The target is a protein with a pyridoxamine 5'-phosphate oxidase N-terminal domain, from an unclassified Chloroflexota bacterium; the sequence may cover just one domain.

Target sequence: MPSAIDLSEFASRVDAARDDGCPMVLATAADGQPDVSLRGSMMVWDKDHLAFWERSFLESYDFLLRNPKVAVFYHCPPKKERQLRFYGEARAVSDPELRERIWDRVVESEKHADPDHKGVPFLIRIDRVRLARDVVQQRG

Starting binder, a 67-residue minibinder: HNFDDFDFDDPDYSEFFRELQEFLRKKLAEFRKRQGAKGEVTPEAIIDFLEEYWDDFEDFFAEWRRR

Here is the predicted structure of the unmutated complex.
């Protein structure tokens, strides 16, 4: 039986993914069109949320303006970790103080790409987590 | 960058991310063909499809590591 959502359980994998050479995959969709993108800034923000720093403003960003549903995929064969799938809804952060708090936690390797903080942080409220084939966490 | 054993500005590392993105885009085209006229396209369906092709991802990582 799945546990309640507590993303802290996965923080060591998610927060290290970019530097481990295993950037996480963000899946988005709008109007019947799919998109996937690599998100080196993906992090566990708190027990309920992932966060990432959007700086490219490509298809996934445009799709999220119309459809907040997302799925996020962790796969790191070199680390021999089992794959994780996170499902939830993403929203852009407009609060300036929260925006900078998210920036401060972006992995250092991604900060070089946006030295003027021009990007937009997103929070993803997660409602279900799968470890391999099993749903291990879900929101009650 | 400050880390000698990690070069986050390495062109090969940046090229790896671009190539991985292109690989994933090609798998999305395959996803669209498998879904056919049903046309249901959701983030969950996309990720579940990518997981199904797990061995293809491992082959991609192995080829990149040989560079």
């Amino acid at each position: 039986m799945p546990s309640a959502i507590d993303l802290s359980e996965f923080a060591s994998r998610v927060d290290a993914a970019r530097d481990d050479g295993c950037p996480m995959v963000l899946a988005t969709a709008a109007d019947g069109q799919p998109d996937v993108s690599l998100r080196g800034s993906m992090m566990v923000w708190d027990k309920d949320h992932l966060a990432f720093w959007e700086r490219s403003f490509l298809e996934s960003y445009d799709f999220l303006l119309r459809n907040p549903k997302v799925a996020v995929f962790y796969h790191c064969p070199p680390k021999k970790e089992r794959q994780l799938r996170f499902y939830g809804e993403a929203r852009a952060v407009s609060d300036p103080e929260l925006r900078e708090r998210i920036w401060d936690r972006v992995v250092e390797s991604e900060k070089h790409a946006d030295p003027d903080h021009k990007g937009v942080p997103f929070l993803i409220r997660i409602d279900r987590v799968r470890l391999a084939r099993d749903v291990v966490q879900q929101r009650g | 960058h400050n880390f000698d054993d990690f070069d986050f500005d390495d062109p090969d590392y940046s090229e790896f991310f671009r190539e991985l993105q292109e690989f994933l885009r090609k798998k999305l085209a395959e996803f669209r063909k498998r879904q056919g006229a049903k046309g249901e396209v959701t983030p969950e369906a996309i990720i579940d499809f990518l997981e199904e092709y797990w061995d293809d991802f491992e082959d991609f990582f192995a080829e990149w590591r040989r560079r």

The site is mainly a face of strands, with nonpolar target residues such as Ala27, Val36, Ala71 and Phe73 and the charged Asp35, Arg85 and Arg128. The binder meets it with two helices and adjoining loops. Every structure and outcome here is a computed prediction, with no laboratory measurement behind it. Each round makes substitutions in the parent, the best binder so far.

Problem 1. What does Phe8Ile do in the binder's N-terminal loop?

Solution. The design ranks about level with the parent, which stays. Neither side chain touches the target steadily, so there is little to lose at this position. A new salt bridge from binder Glu51 to target Arg85 brings no evident gain.

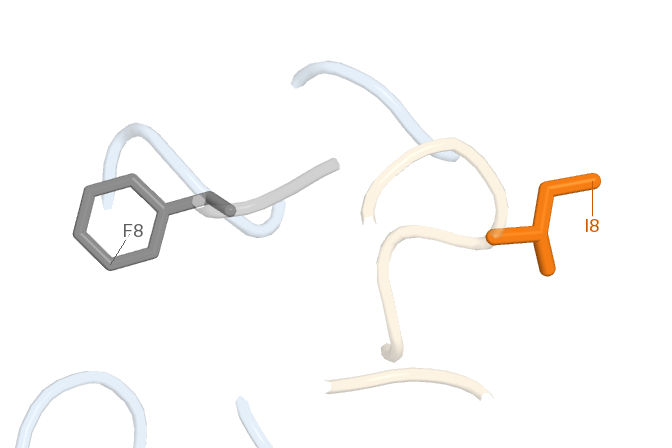
Phe8Ile, with the old binder laid onto the new pose, the old side chain gray and the new one orange; target residues, blue in these close-ups, are too distant to appear. These views use one predicted model apiece and draw its polar contacts as dashes; only those that persist from model to model count as bonds in the text.

Problem 2. How does Leu28Met/Phe57Leu, with one substitution in each helix, fare?

Solution. It ranks worse and is dropped. Met28 keeps leucine's contacts with target Pro34 and Val36 but loses Asp35. The smaller Leu57 no longer rests on target His75, and binder Asp48 loses its hydrogen bond to target Tyr87. Thinner packing is a plausible cost, though either substitution could be responsible.

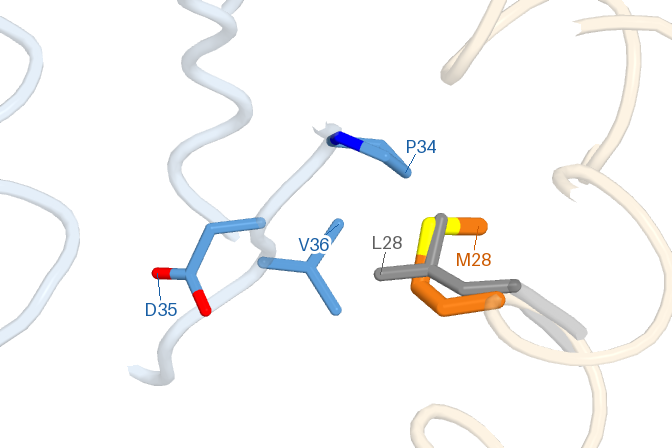
Leu28Met beside target Pro34, Asp35 and Val36.

Problem 3. What follows from Pro43Tyr, at the start of the second helix?

Solution. The design ranks far lower, and the parent stays. Proline nestles against target Ala27, Thr28, Ala29, Lys69, Val70 and Ala71, whereas the tyrosine variant cannot be placed on the target reliably. A seat that fits proline's compact ring probably has no room for a large aromatic.

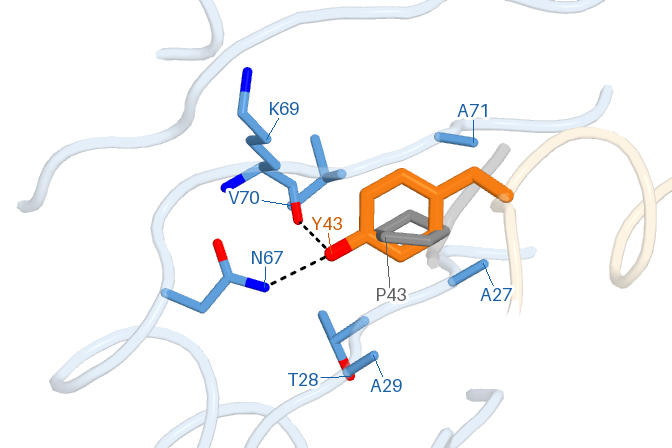
Pro43Tyr with target Ala27 to Ala29 and Lys69 to Ala71.

Problem 4. What is the effect of Val41His, in the loop between the helices?

Solution. It is expected to hurt, so valine is retained. Valine lies against target Gly32, Gln33 and Pro34. Histidine hydrogen-bonds to the Gly32 backbone but leaves the other two, and binder Asp48 loses its salt bridge to target Arg130. The new polar contact apparently fails to repay these losses.

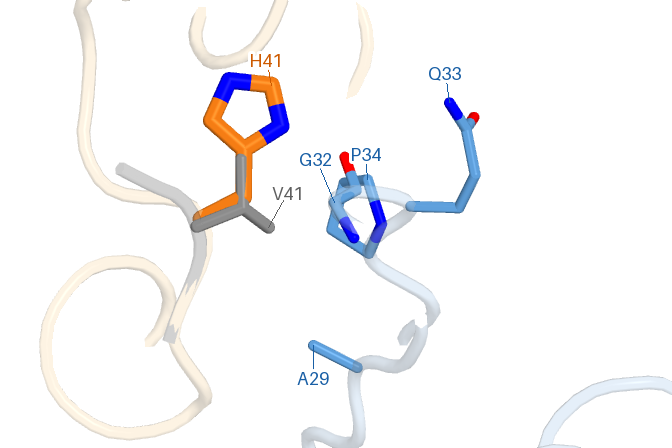
Val41His near target Gly32, Gln33 and Pro34.

Problem 5. How does Phe17Lys, in the first helix, compare with the parent?

Solution. It is predicted to bind better and becomes the parent. Phenylalanine leaned on target Pro23. In a shifted pose, lysine forms a salt bridge with target Asp35, hydrogen-bonds to the Val36 backbone and lies against Glu59. Its flexible, positive side chain seems well matched to this acidic patch. The shift also brings binder Phe8 onto target Arg55 and binder Tyr13 onto target Leu58.

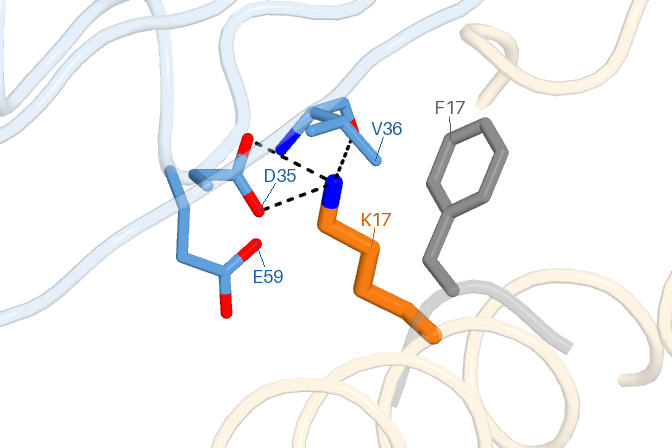
Phe17Lys with target Asp35, Val36 and Glu59, the old binder laid onto the new pose.

Problem 6. What does Lys17Arg/Leu24Phe do in the same helix?

Solution. The pair ranks lower and is discarded. Arginine keeps the charge but loses the bonds to target Asp35 and Val36, resting on Leu58 instead. Phe24 trades target Asp35 for Pro34 while keeping Val36. Positive charge alone may be insufficient at 17, although the bulkier ring at 24 could also be at fault.

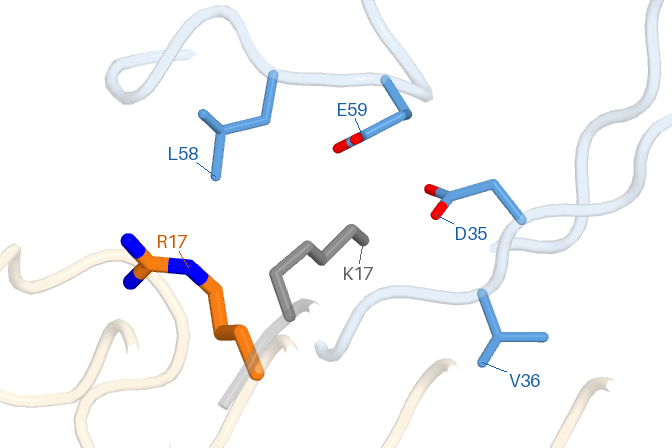
Lys17Arg among target Asp35, Val36, Leu58 and Glu59.

Problem 7. What comes of Tyr13Phe/Leu24Ile, in the N-terminal loop and first helix?

Solution. This design ranks higher, and both substitutions are carried forward. Phe13 only grazes target Leu58, where tyrosine packed. Ile24 exchanges target Asp35 for Pro34 and keeps Val36. Elsewhere, binder Gln21 hydrogen-bonds to target Glu59, and binder Leu50 reaches target Val36. Phe24 had the same partners as Ile24, so any benefit at that position may lie in shape, but neither substitution is tested alone.

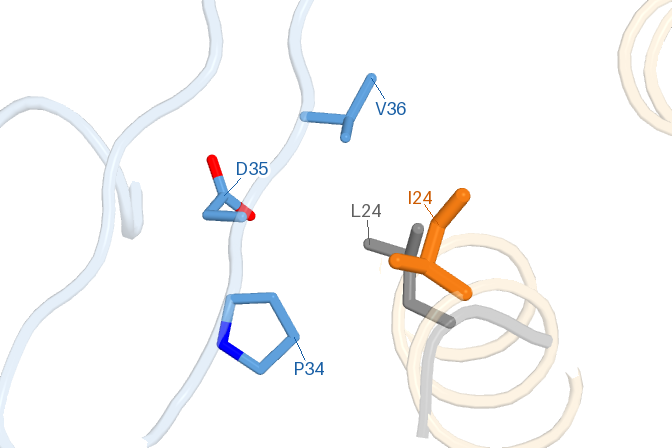
Leu24Ile against target Pro34, Asp35 and Val36.

Problem 8. How does the second helix respond to Trp54Ile?

Solution. The variant is predicted to bind far worse, so tryptophan stays. Its broad ring spans target Val25, Phe73 and His75, while isoleucine reaches only the last two. Binder Phe57 also comes off target Leu38, and the bond from binder Gln21 to target Glu59 disappears. A small aliphatic side chain probably underfills this patch.

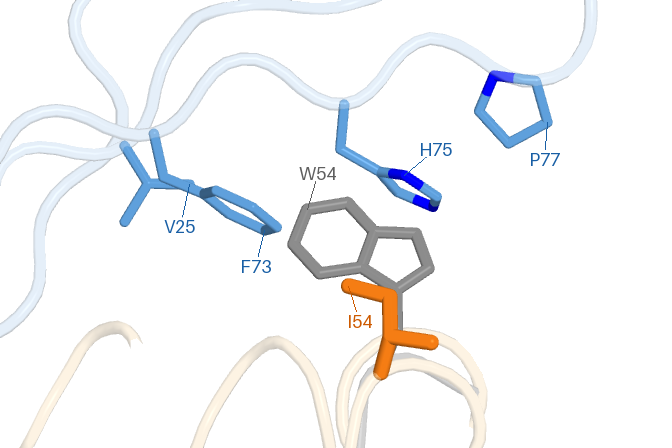
Trp54Ile with target Val25, Phe73, His75 and Pro77.

Problem 9. What happens with Glu40Val/Val41Leu, in the connecting loop?

Solution. The design ranks far worse and is set aside. In the parent, Glu40 hydrogen-bonds to the backbone of target Gly32, and Val41 brushes target Ala29, Gly32 and Pro34. The variant has no dependable docked position. Valine cannot make glutamate's side-chain bond and leucine may crowd the turn, but the two effects cannot be separated.

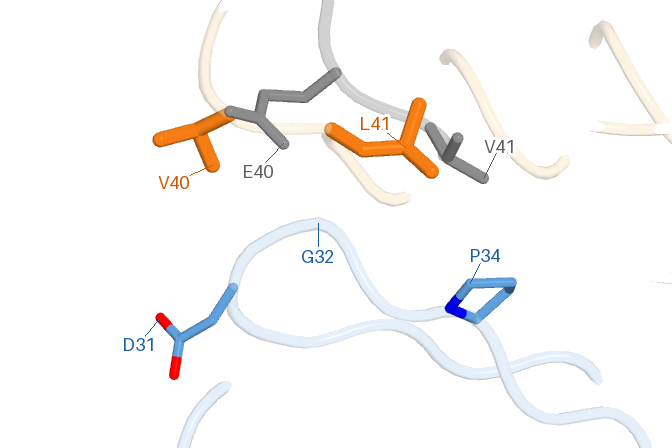
Glu40Val/Val41Leu near target Asp31, Gly32 and Pro34.

Problem 10. How does Phe3Thr/Glu44Phe, in the N-terminal loop and second helix, rank?

Solution. It ranks far below the parent, which stays. Phe3 covered target Pro23 and Leu38, while Glu44 lay on target Tyr87 and formed a salt bridge with Arg128. The variant yields no trustworthy binding arrangement. Losing a nonpolar contact, a charge pair or both could account for this.

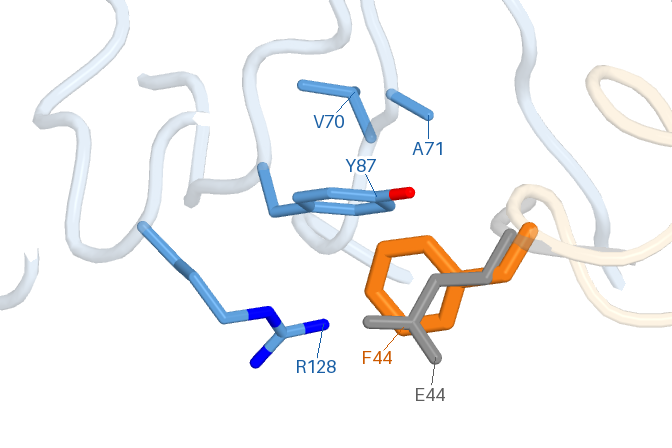
Glu44Phe with target Val70, Ala71, Tyr87 and Arg128.

Problem 11. What is expected of Phe6Met/Glu51Pro, in those same two segments?

Solution. The pair is expected to hurt and is not kept. Met6 loses only a faint contact with target Arg55, and Pro51 touches target Phe73 and Gln83 as glutamate did. Binder Leu50 leaves target Val36, but the contacts explain little. Proline may strain the middle of the helix, and it removes a negative charge near target Arg85.

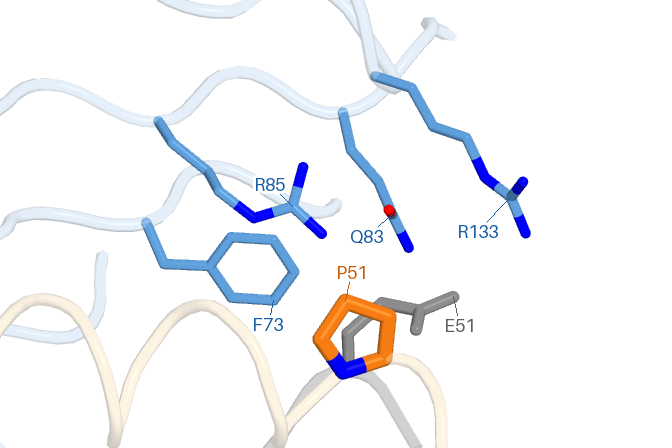
Glu51Pro with target Phe73, Gln83, Arg85 and Arg133.

Problem 12. Where does Lys17Phe/Ile47Val, which alters both helices, stand?

Solution. It ranks far lower, leaving the parent in place. Phe17 returns to target Pro23, the bonds to Asp35 and Val36 vanish, and the pose shifts. Val47 keeps target Ala71, Phe73 and Arg85 but loses Ala27. Round 5 points to the lost lysine as a likely cause, though the shorter valine may contribute.

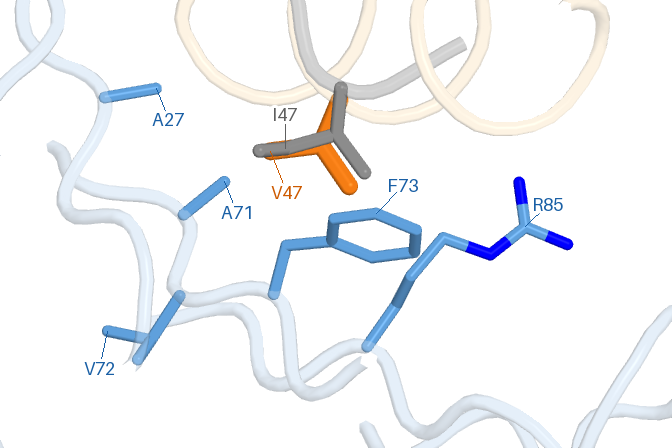
Ile47Val with target Ala27, Ala71, Phe73 and Arg85.

Problem 13. What does Phe61Tyr do, late in the second helix?

Solution. The ranking is essentially unchanged, and phenylalanine is kept. Both rings lie against target Leu38, and the added hydroxyl gains no partner on the target.

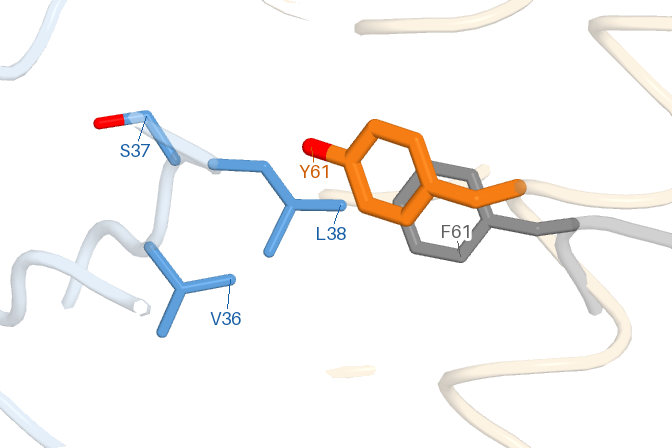
Phe61Tyr beside target Val36, Ser37 and Leu38.

Problem 14. How does Ile47Leu/Glu51Asp, a turn apart on the second helix, fare?

Solution. It is predicted to bind better and becomes the parent. Glu51 only packed against target Phe73 and Gln83; the shorter Asp51 hydrogen-bonds to Gln83 and forms a salt bridge with Arg85. Leu47 keeps target Ala71, Phe73 and Arg85, while binder Leu50 gains Phe73. A better placed carboxylate may explain the gain, but the credit belongs to the pair. Like Val47, Leu47 gives up target Ala27, so that contact appears dispensable.

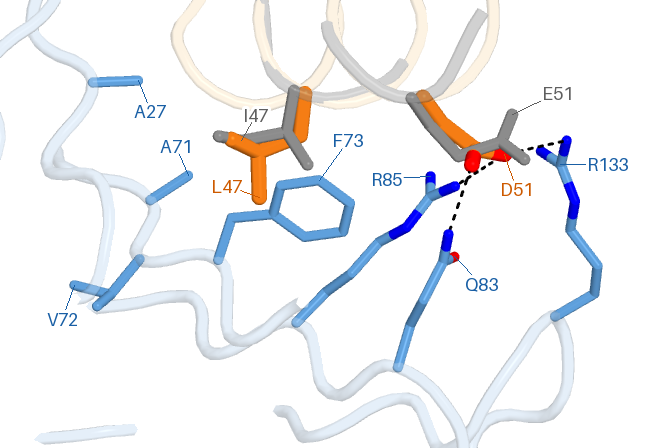
Ile47Leu/Glu51Asp with target Ala27, Ala71, Phe73, Gln83 and Arg85.

Problem 15. What results from Phe13Tyr/Phe16Leu, around the start of the first helix?

Solution. It ranks about the same, so the parent stays. Neither position holds a steady target contact before or after. Restoring tyrosine here at no apparent cost hints that Ile24 mattered more than Phe13 in round 7.

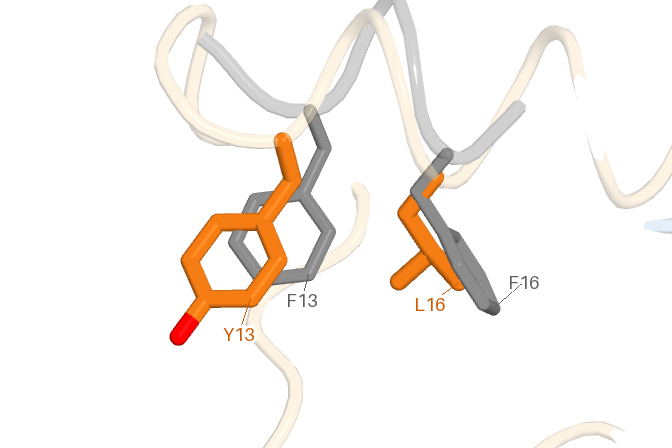
Phe13Tyr/Phe16Leu, with no target residue near enough to be drawn.

Problem 16. What is the effect of Phe8Ile/Pro43Gly, in the N-terminal loop and second helix?

Solution. The design is predicted to bind far worse and is dropped. Glycine loses proline's seat on target Ala27, Thr28, Ala29 and Val70, merely skimming Ala71 and Tyr87, and the pose shifts. With round 3, this suggests that position 43 needs a close fit. However, Ile8 keeps target Leu38 but loses Ser37, so its neutral result in round 1 may not carry over.

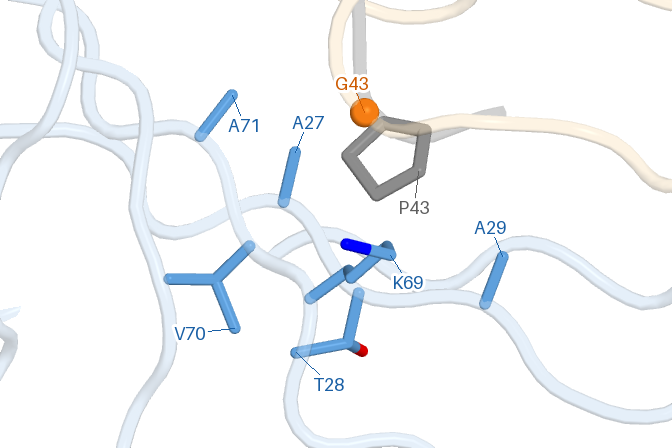
Pro43Gly with target Ala27 to Ala29 and Lys69 to Ala71.

Problem 17. What does Phe3Met/Asp9Pro do in the N-terminal loop?

Solution. It ranks worse, and the parent stays. Met3 holds target Pro23 but loses Leu38, and Pro9 gives up aspartate's contact with target Arg55. Binder Phe6 moves onto target Leu38 and binder Asp7 onto target Arg55, apparently without making up the loss. Either substitution may be the cause.

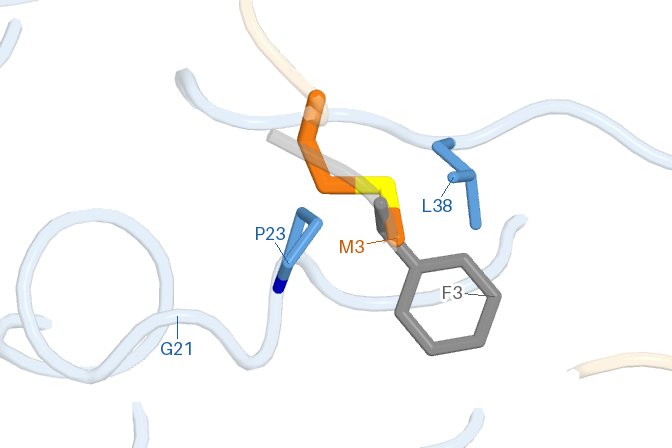
Phe3Met near target Gly21, Pro23 and Leu38.

The best design overall comes from round 14 and carries Tyr13Phe/Phe17Lys/Leu24Ile/Ile47Leu/Glu51Asp. It ranks far higher than the start, and its interface is predicted with confidence.

Final binder: HNFDDFDFDDPDFSEFKRELQEFIRKKLAEFRKRQGAKGEVTPEAILDFLDEYWDDFEDFFAEWRRR

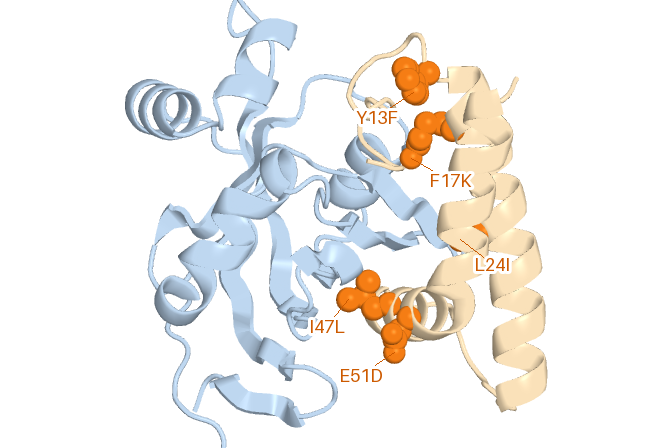
The whole final complex, with the target pale blue, the binder pale orange and the side chains that differ from the start as orange spheres.

Against this target, the predictions favor a closely fitted nonpolar core. Binder position 43 suits a compact proline against target Ala27 to Ala29, Val70 and Ala71, and position 54 a broad tryptophan across target Val25, Phe73 and His75. Aliphatic side chains at binder positions 24, 28, 46, 47 and 50 cover target Ala27, Pro34, Val36, Ala71 and Phe73, while aromatics at binder positions 3, 8, 57 and 61 gather around target Leu38.

Around that core, they favor complementary charges: lysine at binder position 17 for target Asp35 and the Val36 backbone, and binder Glu44, Asp48 and Asp51 for the cluster of target Arg85, Arg128 and Arg130. Binder positions 13 and 16 appear tolerant of modest changes, and 61 accepts tyrosine.

The predictions disfavor tyrosine at 43, isoleucine at 54, histidine at 41 and a return to phenylalanine at 17. On the less certain evidence of paired substitutions, they also argue against glycine at 43, arginine at 17, proline at 51, and replacing Phe3, Glu40 or Glu44.